This site poses a chemical problem: a binder must cover exposed aromatic and aliphatic side chains while accommodating the acidic loops around them. The target is a DUF7683 domain-containing protein from Streptomyces, and the binder is a nanobody, numbered sequentially along its chain. All structures and outcomes here are computed, and none is confirmed by experiment.

Target: MMMVNRKIYAFSKEDESFVNEIQVPEVSPQVLADVLQVNVENVDYVHDIGPAQALFLERLTGQSLDLTRFDYQLTTLGDDDPEAG

Starting binder: QVQLVESGGGLVQAGGSLRLSCAASGSTKRVLYMGWYRQAPGKERELVAAIDLFVGGTYYADSVKGRFTISRDNAKNTVYLQMNSLKPEDTAVYYCAAFSLRYDQWYWGQGTQVTVSS

Each mutant carries swaps in the binder and is compared with the running best, initially this starting design.

## Y59T and L101Q

Binder Y59 in CDR2 rests on target P82 and E83, and L101 in CDR3 on target Y9, F11 and T75. How do Y59T and L101Q affect affinity?

Predicted affinity falls, and the mutant cannot be placed reliably. Shrinking one side chain and making the other polar probably weakens hydrophobic packing.

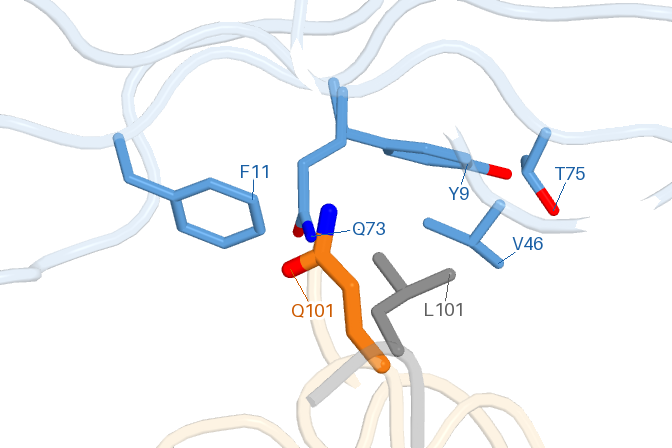
L101Q, overlaid on the earlier pose near target Y9, F11 and T75, with the old side chain gray, the new orange and the target blue. Throughout, dashed lines are the polar contacts of just the one model drawn; only those that persist from model to model count as bonds in the text.

## D52N and G57Y

In CDR2, binder D52 sits near the like charges of target E21 and E83, while G57 has no lasting contact. Would D52N and G57Y hurt binding?

No, they should help, and this becomes the running best. N52 hydrogen-bonds to target E83, the binder's L101 backbone bonds to target Q73, and Y57 finds no steady partner. Relieved repulsion is a likely reason, though neither swap is isolated.

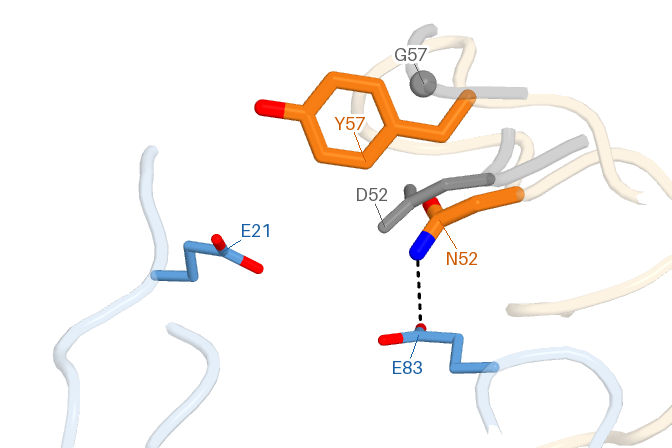
D52N and G57Y with target E21 and E83.

## L32R

Binder L32 in CDR1 leans on target Y9. Does L32R make a better binder?

No, a worse one is predicted. R32 still touches target Y9 and adds a salt bridge to D81, so the contacts do not explain the decline. The cost of stripping water from its charge may outweigh the gain.

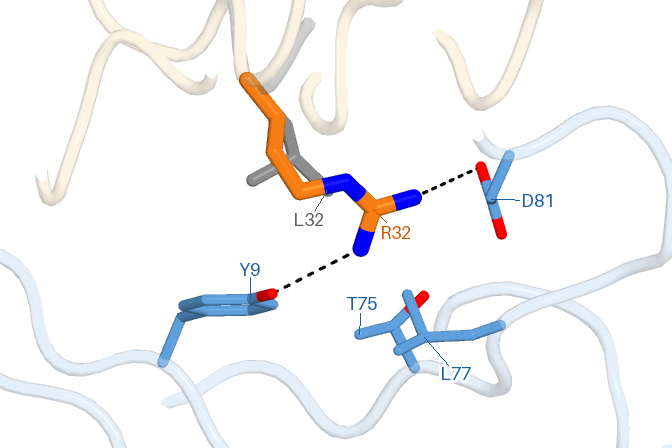
L32R with target Y9 and D81.

## R30K

Binder R30 in CDR1 lies against target F11, forms salt bridges with E16 and D71, and hydrogen-bonds to Q73. Is binding worse or better with R30K?

Much worse, by prediction, and the pose becomes uncertain. Lysine keeps the charge but probably cannot replace arginine's flat guanidinium group, which bonds in several directions at once.

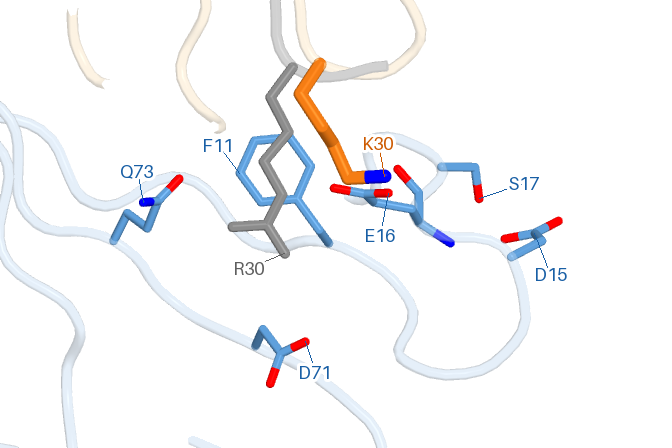
R30K, overlaid on the earlier pose among target F11, E16, D71 and Q73.

## L101M

Binder L101 contacts target Y9, F11 and T75, and its backbone bonds to Q73. Would L101M be worth keeping?

Yes, predicted binding improves, making this the running best. M101 gives up target F11 but adds packing against V46 and Q73, and binder F99 also reaches V46. A flexible, unbranched hydrophobic chain seems to fit this surface better.

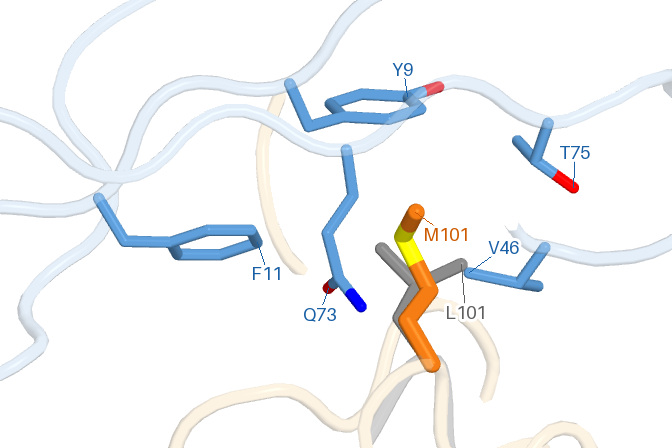
L101M with target Y9, F11, V46, Q73 and T75.

## Y59L

Binder Y59 now rests only on target P82. What does Y59L do to affinity?

It has no discernible predicted effect and is not kept. L59 covers target D80 and P82, and binder D104 gains target Y45, but binder L47 loses P82. These changes may cancel.

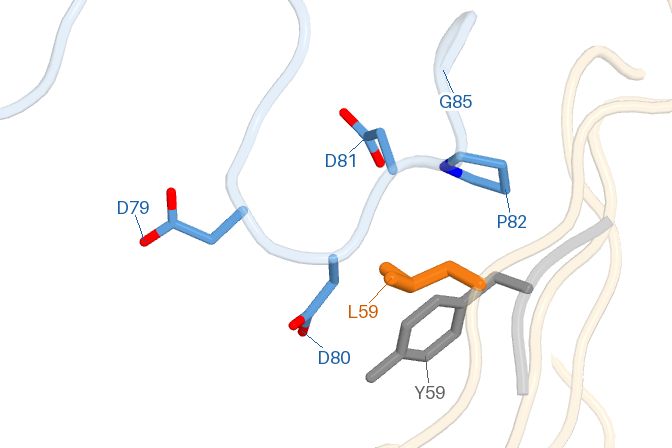
Y59L with target D80 and P82.

## R30S, F54L and Y59F

Binder R30 holds its polar network, F54 in CDR2 nestles against target Y9, F11 and F18, and Y59 meets P82. Would R30S, F54L and Y59F hurt?

Yes, they are predicted to hurt badly, with no dependable pose. Serine cannot form arginine's salt bridges, which may be damaging enough, although losing the F54 ring could contribute.

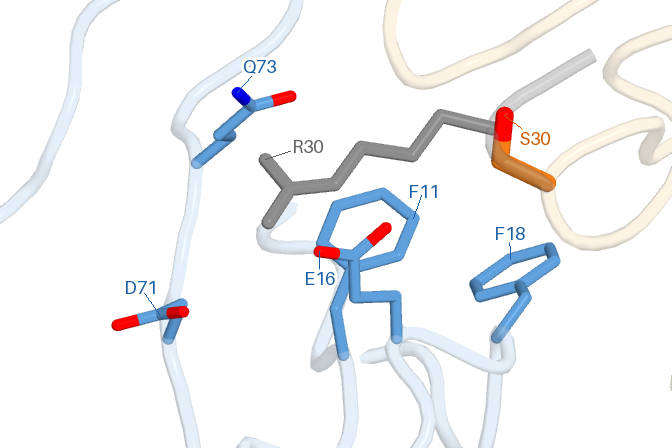
R30S with target F11, E16, D71 and Q73.

## Y33R, M101L and D104N

Binder Y33 in CDR1 spans target L77, D81, P82 and E83. In CDR3, M101 covers target Y9, V46, Q73 and T75, while D104 touches V46 and bonds to its backbone. Do Y33R, M101L and D104N improve the binder?

No, it is predicted to be far worse. R33 contacts only target D81, forming a salt bridge, L101 trades Q73 packing for F11, and N104 preserves the V46 contacts. Losing coverage of the loop and undoing the methionine gain are both plausible causes.

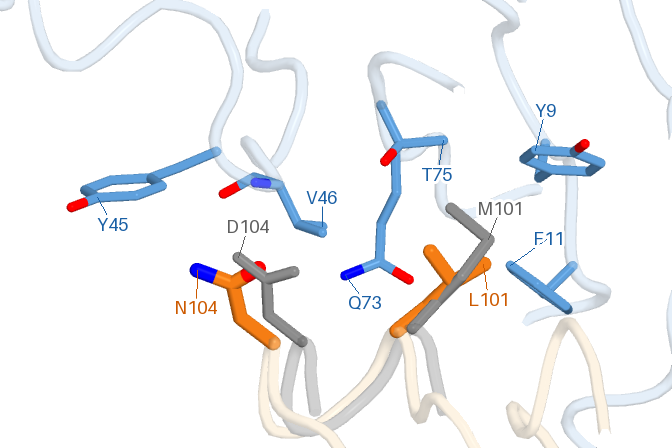
M101L and D104N with target Y9, F11, V46 and Q73.

## Y33V and M101T

Binder Y33 lies along the target's P82 loop, and M101 across the surface around target Y9. Is binding worse or better with Y33V and M101T?

Far worse in the model, which finds no trustworthy arrangement. Both replacements are short and branch near the backbone, so they may fall short of their partners.

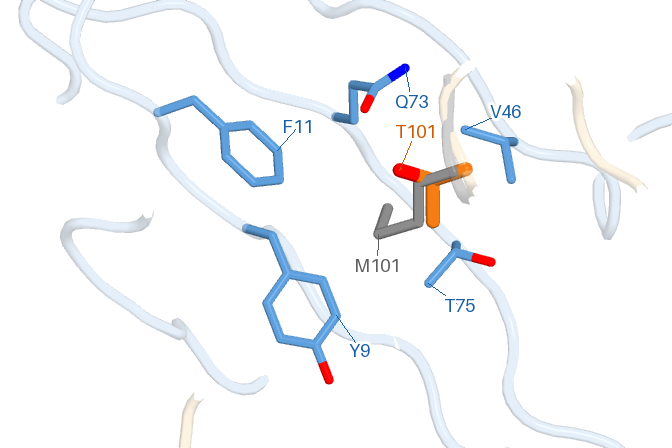
M101T, overlaid on the earlier pose near target Y9, V46 and T75.

## Y33E, Y57G and D104N

Binder Y33 contacts target L77 and D81 through E83, Y57 has no steady partner, and D104 bonds to the target's V46 backbone. Would Y33E, Y57G and D104N be worth keeping?

Yes, computed binding improves, giving a new running best. E33 touches target P82 but sits near negatively charged D81, G57 grazes P82 and E83, and N104 retains V46. Binder L47 shifts from target P82 to D80, Y59 gains D80, N52 gains P82, and W106 loses it.

Despite that like-charge pairing, the loop may settle better with the tyrosines gone, and N104 removes a charge facing an acidic target. No single swap can take the credit.

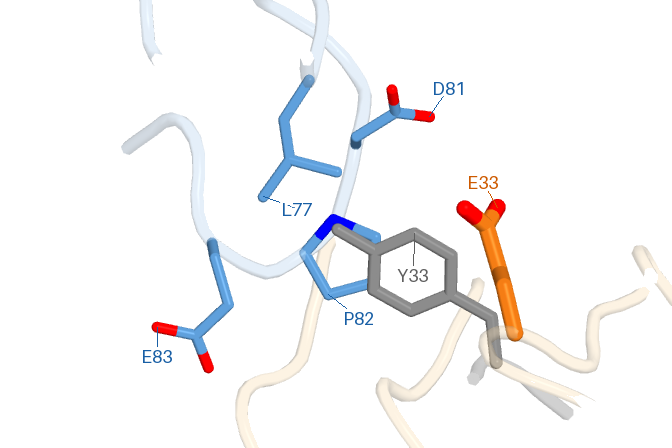
Y33E with target D81, P82 and E83.

## T58S, Y59T and M101I

Binder T58 in CDR2 brushes target P82, Y59 covers D80 and P82, and M101 lies against Y9, V46, Q73 and T75. How do T58S, Y59T and M101I affect affinity?

Predicted affinity drops sharply, and the binding geometry is unclear. Threonine may be too short at 59 and isoleucine too rigid at 101, but their effects cannot be separated.

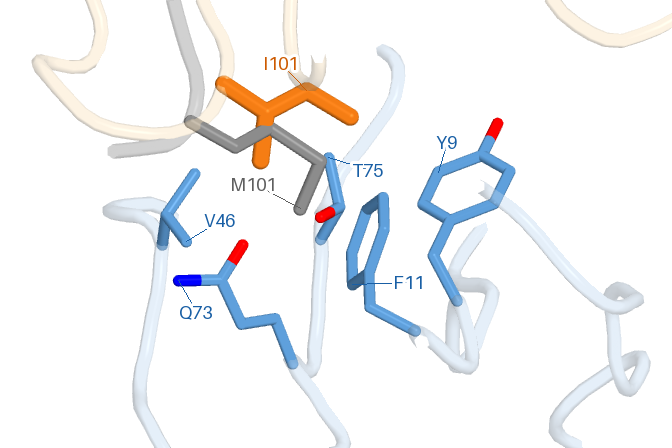
M101I with target Y9, V46, Q73 and T75.

## K29D, A50Y and V55H

Binder K29 in CDR1 touches target E16. In CDR2, A50 meets target P82, and V55 meets F18 and E21. Would K29D, A50Y and V55H hurt?

Yes, severely, according to the prediction, which yields no credible pose. D29 could repel target E16, and either new ring could crowd the interface.

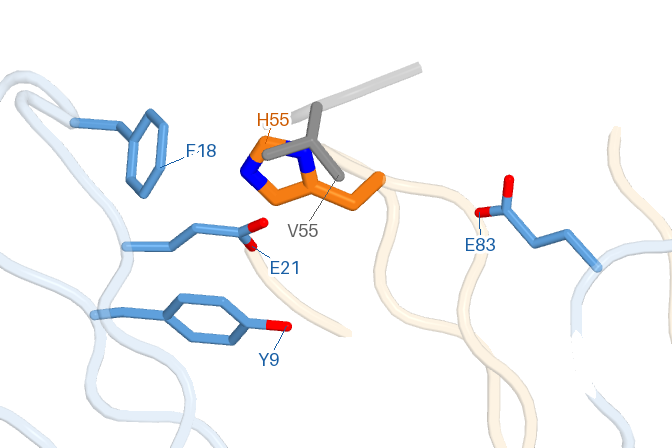
V55H with target F18 and E21.

## I51L, T58S and Y59L

In CDR2, binder I51 and T58 only skim target P82, while Y59 rests on D80 and P82. Do I51L, T58S and Y59L make a better binder?

Yes, they are predicted to, and all three enter the running best. Their contacts hardly change, with S58 also brushing target E83. Y59L alone was neutral in an earlier background, so a subtle adjustment of CDR2 may be responsible.

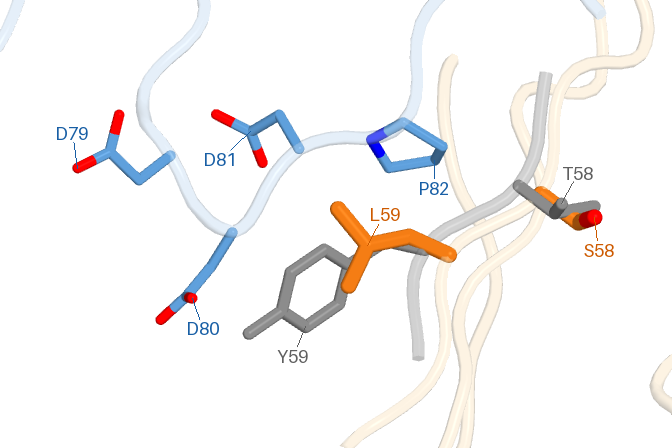
Y59L and T58S with target D80 and P82.

## G57I

Binder G57 now forms a backbone-to-backbone hydrogen bond with target E83. Is binding worse or better with G57I?

Worse, the model predicts. I57 presses against target P82 and E83, but the backbone bond disappears. Binder Y37 gains a bond to target D80 and N52 trades its P82 backbone bond for D81, while binder E33 loses P82 and V55 loses F18. Tyrosine was tolerated here before, so bulk probably matters once the loop sits this close.

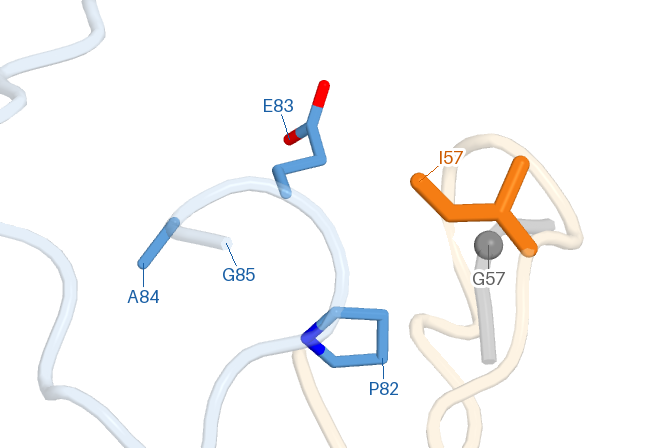
G57I with target P82 and E83.

## R30Y, V55I and R102Q

Binder R30 pairs with target E16 and D71, V55 touches F18, E21 and A84, and R102 in CDR3 also pairs with E16. Would R30Y, V55I and R102Q be worth keeping?

No, predicted binding declines steeply, with no reliable placement. Removing both arginines probably costs more than the modest enlargement at 55.

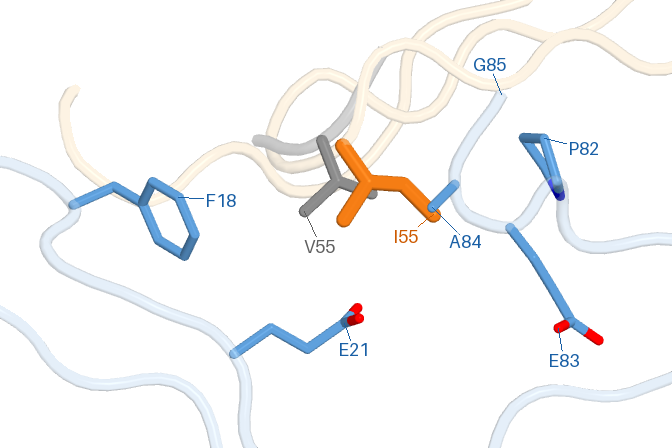
V55I, overlaid on the earlier pose near target F18, E21 and A84.

## K29N, R30K and E33I

Binder K29 touches target E16, R30 links E16, D71 and Q73, and E33 meets P82 beside D81. What do K29N, R30K and E33I do to affinity?

Computed affinity falls a long way. N29 hydrogen-bonds to target E16 and I33 packs against D81 and P82, but K30 keeps only F11, and binder M101 loses its backbone bond to target Q73. Since R30K was very costly alone, it is the likeliest cause.

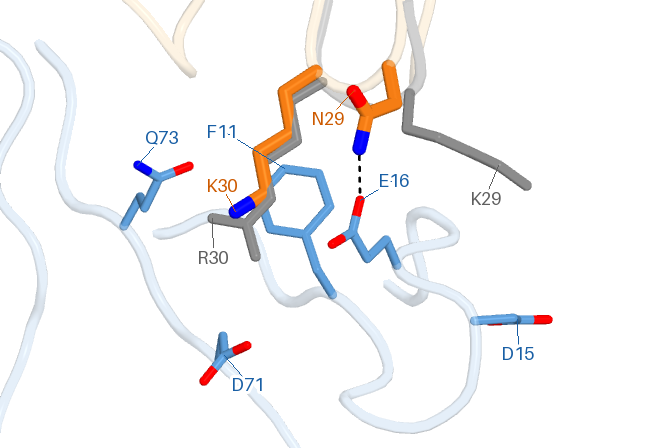
R30K and K29N with target F11, E16, D71 and Q73.

## The overall best

The best design carries Y33E, I51L, D52N, T58S, Y59L, L101M and D104N, with glycine restored at 57. Its predicted binding is far better than the start's, and its modelled interface is confident.

Final binder: QVQLVESGGGLVQAGGSLRLSCAASGSTKRVLEMGWYRQAPGKERELVAALNLFVGGSLYADSVKGRFTISRDNAKNTVYLQMNSLKPEDTAVYYCAAFSMRYNQWYWGQGTQVTVSS

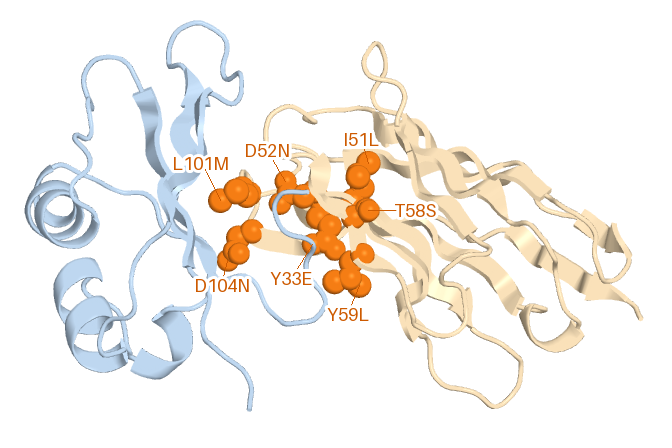
The final complex, with the target pale blue, the binder pale orange and side chains changed from the start as orange spheres.

## What this target wants

The predictions favor arginine at binder position 30, engaging target F11, E16, D71 and Q73, and flexible, hydrophobic methionine at 101, against target Y9, V46, Q73 and T75. Binder L32, F54 and V55 cover the target's aromatic patch, R102 pairs with target E16, and N104 bonds to the V46 backbone, although only L32 among these is tested alone.

Along the target's D80 to E83 loop, the predictions favor a close fit, with neutral, polar N52, glycine at 57, and leucine or tyrosine at 59 in the binder. They argue against replacing R30, even with lysine, and against isoleucine at 57. Polar or beta-branched residues at 101 appear only in combinations that fare worse. Avoid adding positive charge just because the target is acidic: arginine at binder position 32 or 33 reaches target D81, yet both mutants are predicted to bind less well.